Computed effects of antibody mutations at a strand-and-loop site on a Leptomonas DUF306 domain

The target is a DUF306 domain-containing protein from Leptomonas, a genus of single-celled parasites related to trypanosomes; the chain used here may be one domain of a longer protein.

Target sequence: MSGGPVSLVGQYKLIRVNGKAPETPAPVVLRLEAAPDNANKLRLHVKVANSMNGVVSIEDGKLKGPLMSTRMMGTPAQMTVEHILGSDLMEGVAYTLEDKVLKMTGKTGSLEWAAE

The binder is an antibody Fv, made of a heavy-chain variable domain (HC) and a light-chain variable domain (LC). Residues are numbered sequentially along each chain as shown, not by an antibody numbering scheme.

Starting Fv: VH: QVQLQQSDAELVKPGASVKISCKASGYIFTDYQIHWAKQKPEQGLEWIGYIDADNGDTKYNEKFKGKATLTADKSSSTAYMQLNSLTSEDSAVYFCKRDPFFHWGQGTTLTVSS VL: DIQMTQSPASLSVSVGETVTITCRASENIKNDLAWYQQKQGKSPQLLVYAAKYLDDGVPSRFSGSGSGTQYSLKINSLQSEDFGSYYCQHYNTSPYTFGGGTRLEIK

Structure prediction before any mutation:
Amino acid sequence: MSGGPVSLVGQYKLIRVNGKAPETPAPVVLRLEAAPDNANKLRLHVKVANSMNGVVSIEDGKLKGPLMSTRMMGTPAQMTVEHILGSDLMEGVAYTLEDKVLKMTGKTGSLEWAAE
Amino acid sequence: QVQLQQSDAELVKPGASVKISCKASGYIFTDYQIHWAKQKPEQGLEWIGYIDADNGDTKYNEKFKGKATLTADKSSSTAYMQLNSLTSEDSAVYFCKRDPFFHWGQGTTLTVSS
Amino acid sequence: DIQMTQSPASLSVSVGETVTITCRASENIKNDLAWYQQKQGKSPQLLVYAAKYLDDGVPSRFSGSGSGTQYSLKINSLQSEDFGSYYCQHYNTSPYTFGGGTRLEIK
């Protein structure tokens, strides 16, 4: 892992949930943008069923931070993704970025994203 | 830059209707909800409702059902609020705001005067 | 509907003082609470979300705390640019009601 904040900025398409192809009804796209006031923070935006946004910190190979979310009910596949993003990310998810694949591993599950 | 540009101030007579616009730029319009709020100087802020810009779903504060109608036009990235059967109690500044992360429009002043 | 009771309604304070504003929810809102600052004639600006997390660019002299039905915004060592109005808002279940506001004025 690079261990730095530098290379995570970008747009990512969800390609795996818990090691399997996503069953979400529409593609899921994650955006990570630089936070102007701190090089170790990123603004995160993702629309699953709900629009989810927050500021996440990059520390010791983990992404960590709470997301603010709208309150819509989605499909079971969408709710699984949102649980990882809403709950596991709050506690911290381990990440790797290799060969344009961002992998996030949390307490209850994992997500893999192809960088675009 | 995220921007929500609202339409100009309105001066209208009681009984009329008005449609306030909120044009979004600098982000993917369909990824967010647009919320609306009313502010009178002596009464603070009141939440009116939201529209999901993707599917058009709305939710209203019961106080504003029948008064406000929320719509969105994906092609122009613009949300609208129509206010009907205006009375002096509707005179206020109205804000749109993007949810979550609450970027706000600049506000639209509505004055209802006989 | 969840009611938000914000206090105090107004404060007259000097630069350098520490201020605490409170919001009480009529039901558990599970930390789904935002704090806003509004300058005269301007739109509100987000300060705190999820009860305690500062929005990007917000000075560290601001802090949010609380859980359940009791929430607070604290401003340490108040600066001249901090005068204005402050509002809480919950976003737990609709309607997403605001507190009544706190006007913070120079003494």
């Amino acid at each position: 892992m690079s261990g730095g904040p530098v290379s995570l900025v970008g747009q990512y398409k969800l390609i795996r949930v818990n090691g399997k192809a996503p069953e979400t009804p529409a593609p899921v796209v994650l955006r990570l943008e630089a936070a102007p006031d701190n090089a170790n923070k990123l603004r995160l935006h993702v629309k699953v069923a709900n629009s989810m946004n927050g500021v996440v910190s990059i520390e010791d190979g983990k992404l960590k931070g709470p997301l603010m979310s709208t309150r819509m009910m989605g499909t079971p596949a969408q709710m699984t993704v949102e649980h990882i993003l809403g709950s596991d990310l709050m506690e911290g998810v381990a990440y790797t970025l290799e060969d344009k694949v961002l992998k996030m591993t949390g307490k209850t599950g994992s997500l893999e994203w192809a960088a675009e | 830059q995220v921007q929500l540009q609202q339409s100009d101030a309105e001066l209208v007579k009681p009984g009329a209707s008005v449609k306030i616009s909120c044009k979004a730029s600098g982000y993917i319009f369909t990824d967010y909800q647009i919320h609306w709020a009313k502010q009178k100087p002596e009464q603070g802020l009141e939440w009116i409702g939201y529209i999901d810009a993707d599917n058009g779903d709305t939710k209203y504060n019961e106080k504003f059902k029948g008064k406000a109608t929320l719509t969105a036009d994906k092609s122009s990235s613009t949300a609208y609020m129509q206010l009907n059967s205006l009375t002096s109690e509707d005179s206020a500044v109205y804000f749109c705001k993007r949810d979550p992360f609450f970027h706000w429009g600049q506000g639209t002043t509505l004055t209802v005067s006989s | 509907d969840i009611q938000m009771t914000q206090s105090p309604a107004s404060l007259s304070v000097s630069v350098g003082e520490t201020v605490t504003i409170t919001c009480r929810a009529s039901e558990n809102i599970k930390n789904d609470l935002a704090w806003y600052q509004q300058k005269q004639g301007k739109s509100p600006q987000l300060l705190v979300y999820a009860a305690k997390y500062l929005d990007d660019g917000v000075p560290s002299r601001f802090s949010g705390s609380g859980s359940g039905t009791q929430y607070s915004l604290k401003i340490n060592s108040l600066q001249s640019e901090d005068f204005g109005s402050y509002y809480c808002q919950h976003y737990n279940t609709s309607p997403y009601t605001f507190g009544g506001g706190t006007r913070l004025e120079i003494k």

The site combines a face of β-strands with a neighboring loop. The strands supply Arg31, Arg43, His45, Lys47, Ser51 and Asn53, so much of this face is basic or polar. The loop runs from Pro66 to Met72 and offers a different surface: Pro66 and Met68 are nonpolar, Ser69 and Thr70 are small and polar, and Arg71 is positively charged. In the starting model, HC Ile28 and HC Tyr32 lie over the target's Arg31 and His45, respectively. HC Pro100, Phe101 and Phe102 reach the area around the target's Asn53 and Met68. On the light chain, Tyr49, Tyr53 and Tyr91 cover the target's Pro66 and Met68, while Asp32 and Asp55 form salt bridges with its Arg71 and Arg43.

Nothing here was measured at the bench: the structures, and every effect on binding, are model predictions. Each mutant is compared with the baseline, the best design up to that point.

1. The first mutant carries HC Tyr32 to Arg, in CDR-H1. Predicted affinity falls sharply, and the baseline is kept. Tyr32 packs against the target's His45 in the baseline, whereas Arg32 has no reliably placed contact. A likely reason is the loss of the aromatic ring, replaced by a positive charge on a face that is already basic.

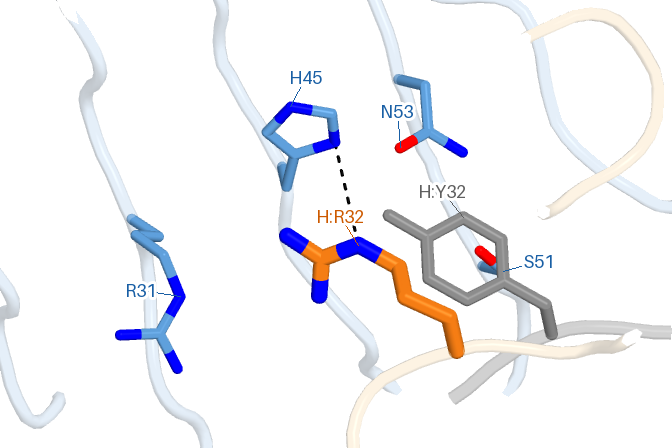
Close-up of HC Tyr32 to Arg, with the old side chain in gray, the new one in orange and the target's Arg31, His45, Ser51 and Asn53 in blue. Each close-up shows one of several predicted models, with close polar atoms joined by dashes; the text goes by what most predictions agree on, which may be fewer bonds.

2. This mutant pairs HC Tyr32 to Asn with LC Asn92 to Gln, in CDR-L3. Predicted affinity falls, so the baseline does not change. HC Tyr32 again gives up its packing on the target's His45, and the shorter Asn32 is not placed with confidence. LC Asn92 makes only marginal contact with the target's Arg71, and Gln92 has no dependable position either. The loss of the tyrosine ring is the more visible change, but the two mutations are not separated here.

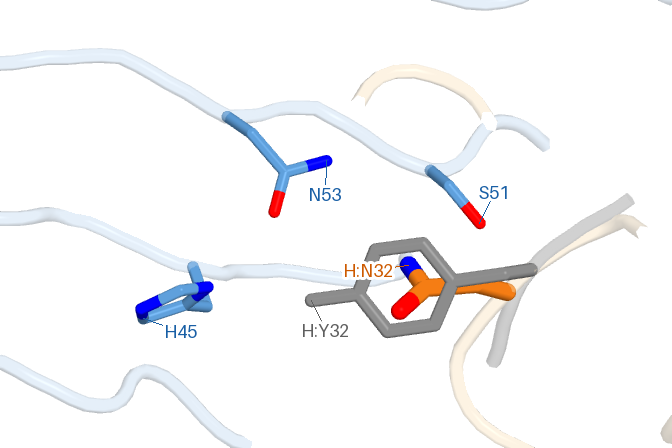
Close-up of HC Tyr32 to Asn, with the target's His45, Ser51 and Asn53.

3. Two light-chain mutations come together: Tyr53 to Phe in CDR-L2 and Tyr91 to Ser in CDR-L3. The mutant is predicted to bind less well than the baseline, which stands. In the baseline, Tyr53 packs on the target's Pro66 and Tyr91 on its Met68; neither replacement is modelled with a settled contact. Phe53 keeps an aromatic ring while Ser91 does not, so the loss of nonpolar surface over Met68 may matter more, though the pair leaves this open.

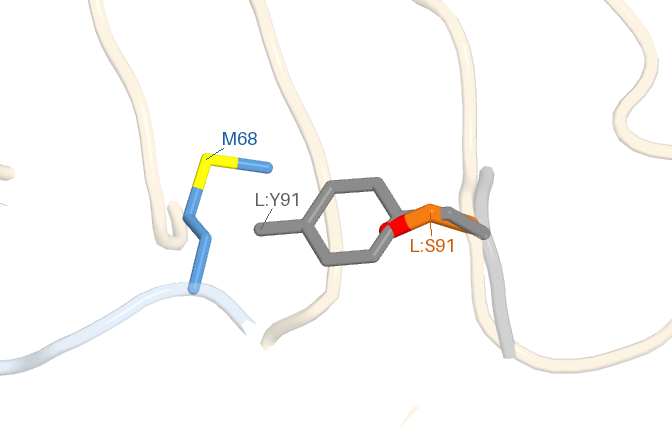
Close-up of LC Tyr91 to Ser, with the target's Met68.

4. The mutation is HC Phe101 to Asp, in CDR-H3. Predicted affinity rises, and this mutant becomes the new baseline. Phe101 packs on the target's Arg43, Asn53 and Gly54; Asp101 gives up Arg43 and Gly54 but packs on Asn53 and hydrogen-bonds to it. Nearby, HC Pro100 gains packing on the target's Ser69, while LC Tyr91 loses its contact with Met68. One inference is that a compact side chain suits this spot better than a large aromatic one.

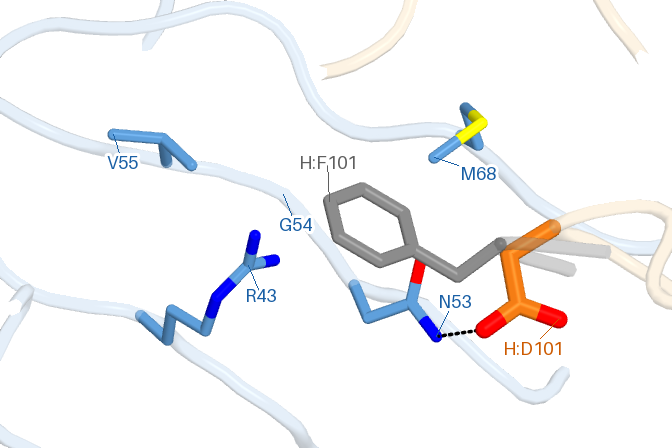
Close-up of HC Phe101 to Asp, with the target's Arg43, Asn53, Gly54, Val55 and Met68.

5. HC Asp52 to Trp, in CDR-H2, is combined with LC Tyr91 to Asp, in CDR-L3. The predicted affinity is higher again, and both mutations are carried forward. Asp52 packs only on the target's Met72, while Trp52 spreads across Lys47, Thr70 and Met72. LC Tyr91 does little more than graze the target's Arg71 in this baseline; Asp91 forms a salt bridge with it, along with a backbone hydrogen bond. A backbone hydrogen bond from HC Thr30 to the target's Lys47 is lost. Broad aromatic packing and a new charge pairing both plausibly help, but the gain cannot be divided between them.

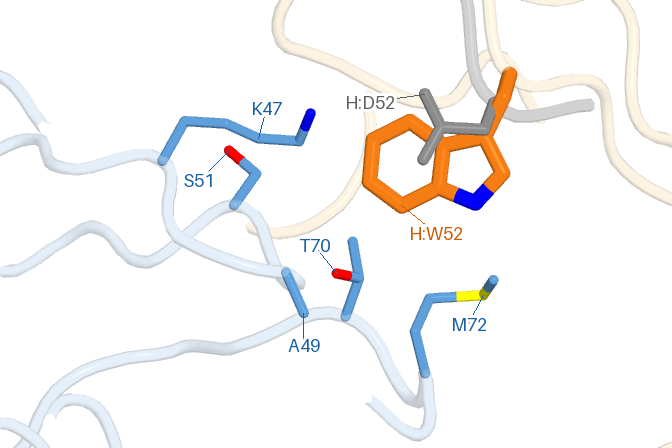
Close-up of HC Asp52 to Trp, with the target's Lys47, Ala49, Ser51, Thr70 and Met72.

6. This mutant has HC Asp31 to Gln, in CDR-H1, and LC Asp56 to Phe, in CDR-L2. Predicted affinity drops, and the baseline is retained. HC Asp31 forms a salt bridge with the target's Arg31 and a hydrogen bond to His45; Gln31 has neither, although it packs on Lys47 and keeps the backbone hydrogen bond to Ser51. LC Asp56 forms a salt bridge with the target's Arg43, which Phe56 replaces with packing on Ala35, Pro36 and Arg43. HC Tyr32 also loses a hydrogen bond to Asn53, while LC Tyr49 gains one to the backbone of Pro66. The probable cost is the removal of negative charge facing arginines, with the share of each position unknown.

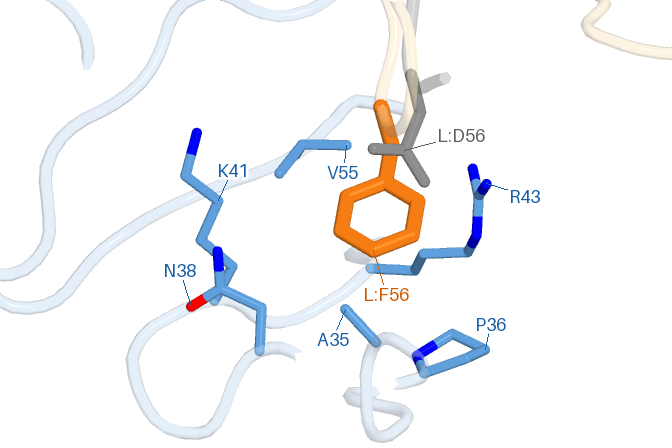
Close-up of LC Asp56 to Phe, with the target's Ala35, Pro36, Asn38, Lys41, Arg43 and Val55.

7. HC Tyr32 to Thr, in CDR-H1, is joined by HC Pro100 to Asp, in CDR-H3. Predicted affinity falls steeply, leaving the baseline in place. Tyr32 packs on and hydrogen-bonds to the target's His45 and Asn53, but Thr32 only brushes His45. Pro100 packs on Ser51, Met68, Ser69 and Thr70, whereas Asp100 keeps only a slight touch on Met68. The whole binding pose shifts, and hydrogen bonds from HC Asp31 and Asp101 disappear. Losing an aromatic ring and a nonpolar contact together fits the large drop, but neither can be blamed alone.

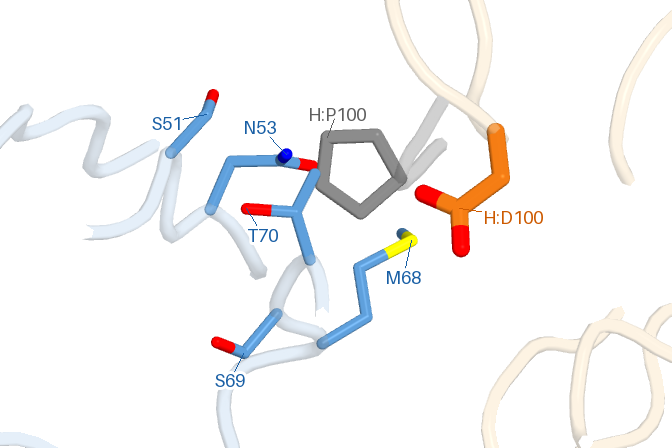
Close-up of HC Pro100 to Asp, with the target's Ser51, Asn53, Met68, Ser69 and Thr70.

8. The single mutation is HC Asp101 to Pro. The result is a fall in predicted affinity, and Asp101 stays in the baseline. Pro101 still packs on the target's Asn53 and Met68 but lacks the side-chain hydrogen bond to Asn53. HC Pro100 gains a backbone hydrogen bond to that same residue. With packing preserved and one hydrogen bond exchanged for another, the contacts do not fully explain the loss.

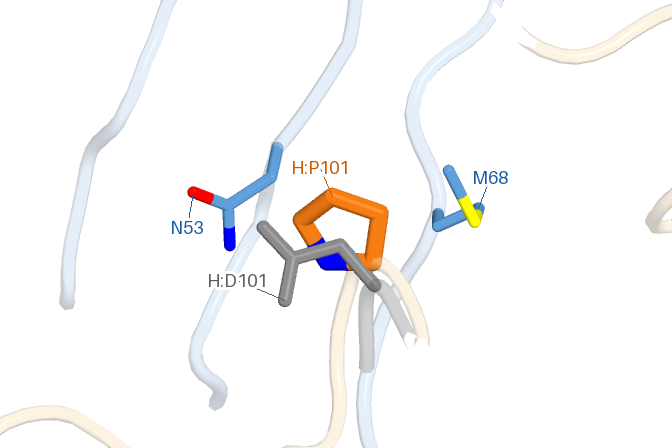
Close-up of HC Asp101 to Pro, with the target's Asn53 and Met68.

9. Two heavy-chain mutations, Trp52 to Asp and Asp101 to Phe, restore the starting residues at both positions. Predicted affinity falls by a wide margin, so the baseline is unchanged. Asp52 keeps packing on the target's Met72 but loses Lys47 and Thr70. Phe101 packs on Met68 without the contacts that Asp101 makes with Asn53. HC Pro100 also loses Ser69 and Thr70, and a new contact between HC Asp31 and Lys47 does not offset the damage. The smaller surface at position 52 is a plausible contributor, though this mutant alone does not isolate it.

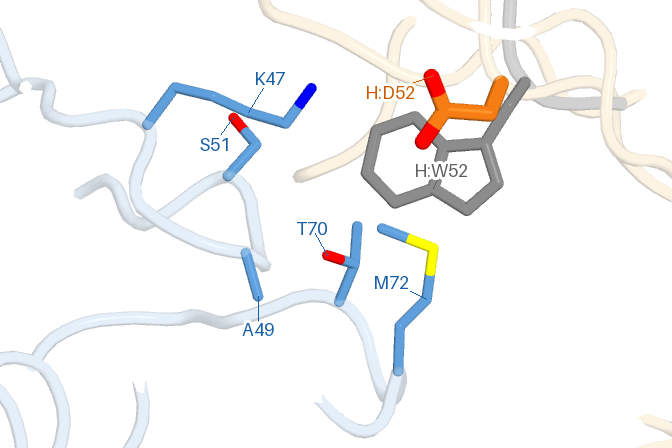
Close-up of HC Trp52 to Asp, with the target's Lys47, Ala49, Ser51, Thr70 and Met72.

10. HC Asp99 to Pro, in CDR-H3, accompanies LC Tyr49 to Asp, at a framework position that touches the target. The mutant is predicted to bind far more weakly, and the baseline holds. HC Asp99 packs on the target's Thr70, and LC Tyr49 packs on Pro66 and Met68. Neither new side chain is placed reliably at the interface. A small, charged aspartate is a poor substitute for a ring against proline and methionine, which may account for part of the loss; the effect of Pro99 is not separated.

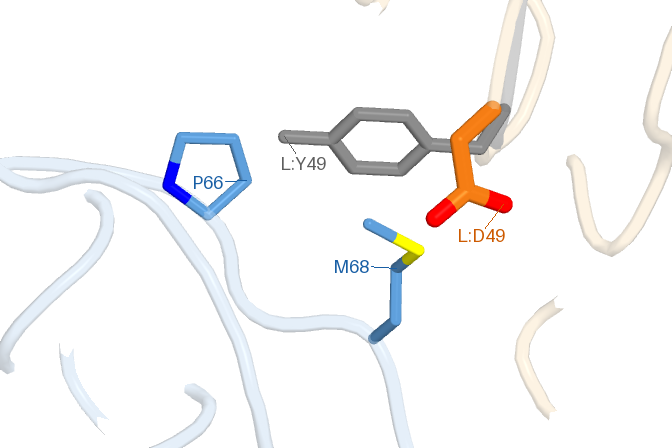
Close-up of LC Tyr49 to Asp, with the mutant laid onto the earlier design's pose and the target's Pro66 and Met68 shown.

11. LC Asp91 to Glu is tested alone. Predicted affinity decreases, and Asp91 is kept. Both residues carry a negative charge, and the backbone hydrogen bond to the target's Arg71 remains, but the salt bridge with Arg71 is absent from the Glu91 model. Since the charge is the same, the extra length of glutamate is the likely problem.

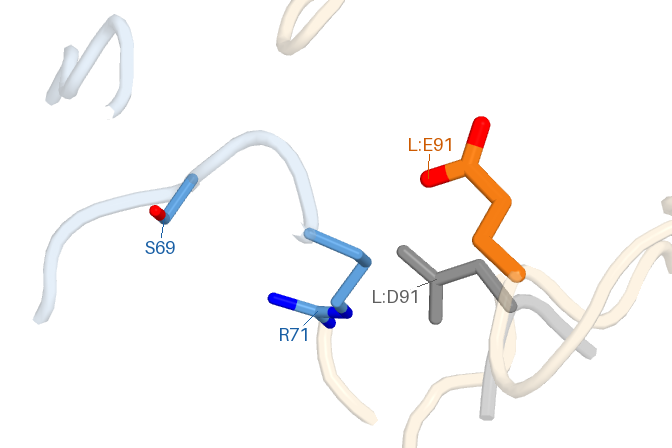
Close-up of LC Asp91 to Glu, with the target's Ser69 and Arg71.

12. This mutant combines HC Pro100 to Gly with LC Tyr49 to Phe. Predicted affinity is essentially unchanged, and neither mutation is carried forward. Gly100 gives up most of the packing that Pro100 makes on the target's Ser51, Met68, Ser69 and Thr70. Phe49 keeps the packing on Pro66 and Met68. HC Asp101 loses its hydrogen bond to Asn53, while HC Asp31 and LC Asp56 gain packing on Lys47 and Val55. The ring at LC 49 appears to matter more than its hydroxyl, although opposing effects could be hidden in the pair.

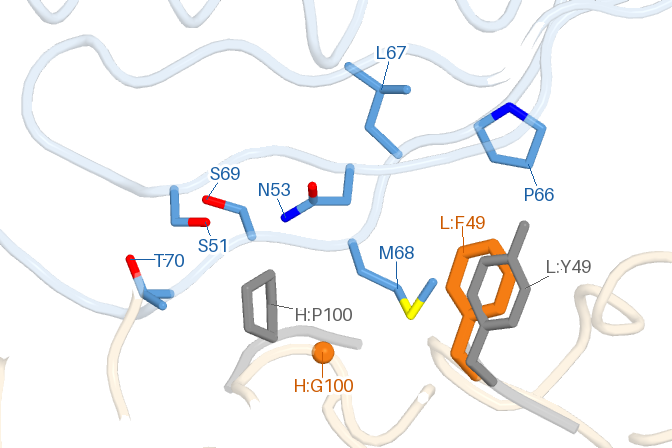
Close-up of HC Pro100 to Gly and LC Tyr49 to Phe, with the target's Ser51, Asn53, Pro66, Leu67, Met68, Ser69 and Thr70.

13. HC Asp101 to Phe now appears by itself. It lowers predicted affinity, and the baseline is not replaced. Phe101 packs on the target's Asn53, Gly54, Val55 and Met68, a wider area than Asp101 covers, but it lacks the hydrogen bond to Asn53. HC Pro100 loses Thr70, even as LC Tyr49 gains a hydrogen bond to the backbone of Val55 and LC Asp56 packs on Ala35. The result agrees with the fourth trial: a bulky ring seems ill suited here despite its broader contact. It also informs the ninth, where adding Trp52 to Asp to this same mutation gives a larger fall, which supports a favorable role for Trp52.

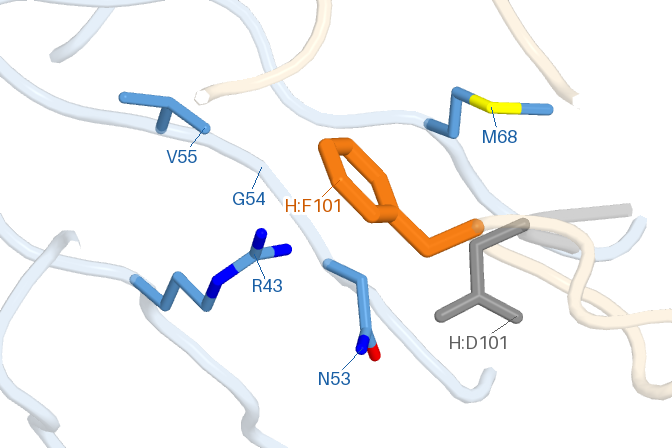
Close-up of HC Asp101 to Phe, with the target's Arg43, Asn53, Gly54, Val55 and Met68.

14. Two CDR-L2 mutations are made together, LC Tyr53 to Phe and LC Asp55 to Leu. Predicted affinity improves, and the double mutant becomes the baseline. Tyr53 packs on the target's Pro66; Phe53 does so too and adds Met90. Asp55 no longer has its original salt bridge in this baseline and merely skims Met68, as Leu55 does after it. LC Tyr49 gains a hydrogen bond to the backbone of Pro66. Less polar side chains plausibly suit the proline and methionine surface, but the pair does not show which mutation matters more.

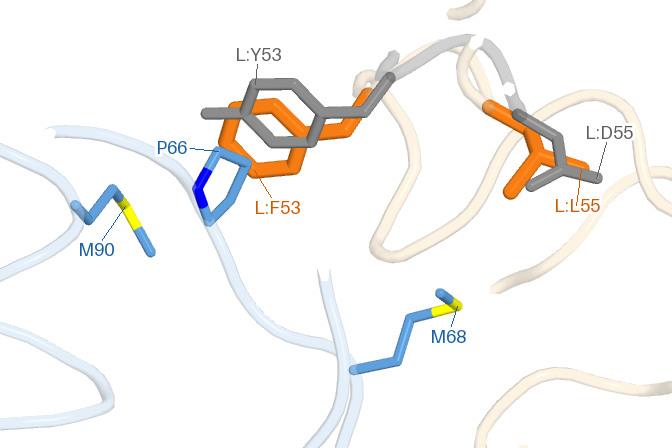
Close-up of LC Tyr53 to Phe and LC Asp55 to Leu, with the target's Pro66, Met68 and Met90.

15. The mutation is HC Asp101 to Val. There is no real change in predicted affinity, and the baseline keeps Asp101. Val101 packs on the target's Asn53 but loses the hydrogen bond to it and the packing on Met68. LC Leu46 picks up Met68, while HC Pro100 loses Thr70 and LC Asp91 loses its backbone hydrogen bond to Arg71. The hydrogen bond from Asp101 therefore seems not to be decisive, and a compact nonpolar side chain is tolerated.

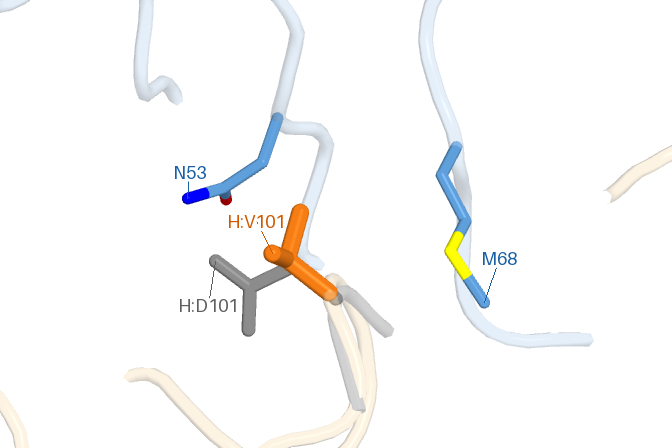
Close-up of HC Asp101 to Val, with the target's Asn53 and Met68.

16. HC Phe102 to Pro alters the end of CDR-H3. Predicted affinity rises, and the mutation is accepted. Phe102 has no steady contact with the target in this baseline, and Pro102 makes only a faint one with Met68. Elsewhere, HC Trp52 gains Ser51 and LC Leu55 packs on Met68, while HC Asp99 loses Thr70 and HC Pro100 loses Asn53. The smaller residue may let its neighbors settle differently, but the direct contacts do not explain the gain.

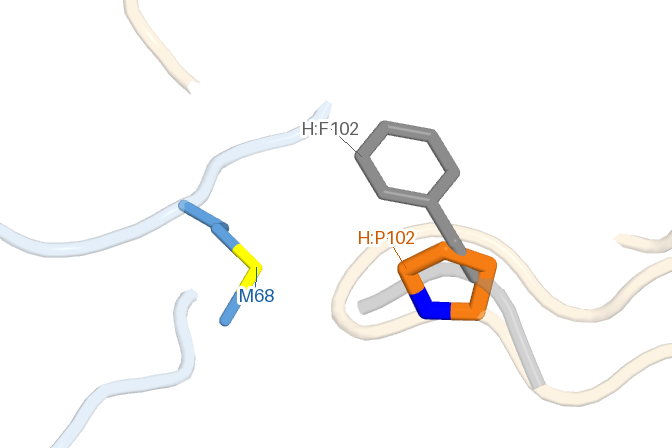
Close-up of HC Phe102 to Pro, with the target's Met68.

This last mutant is the best design overall, with predicted affinity far above that of the starting Fv. It carries HC Asp52 to Trp, Phe101 to Asp and Phe102 to Pro, and LC Tyr53 to Phe, Asp55 to Leu and Tyr91 to Asp.

Final Fv: VH: QVQLQQSDAELVKPGASVKISCKASGYIFTDYQIHWAKQKPEQGLEWIGYIWADNGDTKYNEKFKGKATLTADKSSSTAYMQLNSLTSEDSAVYFCKRDPDPHWGQGTTLTVSS VL: DIQMTQSPASLSVSVGETVTITCRASENIKNDLAWYQQKQGKSPQLLVYAAKFLLDGVPSRFSGSGSGTQYSLKINSLQSEDFGSYYCQHDNTSPYTFGGGTRLEIK

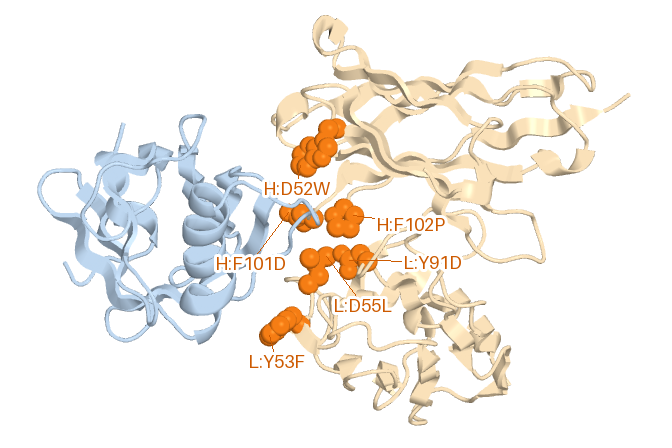
The whole final complex, with the target in pale blue, the binder in pale orange and the side chains that differ from the start as orange spheres.

What the predictions favor at this site is negative charge beside the target's arginines and nonpolar or aromatic surface over its prolines and methionines. At LC 91, aspartate pairs with the target's Arg71, and even glutamate is predicted to be worse. HC Asp31 and LC Asp56 also face basic residues; replacing both together is unfavorable, so keeping both acids is the cautious choice.

HC 32 calls for tyrosine over the target's His45 and Asn53: Arg alone is strongly unfavorable, and Asn and Thr also fare badly, though each with a second mutation. HC 52 favors tryptophan across Lys47, Thr70 and Met72. LC 49 needs an aromatic ring against Pro66 and Met68; Phe appears tolerated, while Asp appears in a much weaker pair. Phe53 and Leu55 on the light chain are favored together.

In CDR-H3, position 101 favors Asp or Val over Phe and Pro, so wider contact is not automatically better. Proline is favored at 102, for reasons the contacts leave unclear. At HC 100 the evidence is mixed: Gly appears in an unchanged pair and Asp in a much weaker one. The main things to avoid are positive charge at HC 32, a bulky ring at HC 101, and the loss of aromatic surface at HC 32 or LC 49.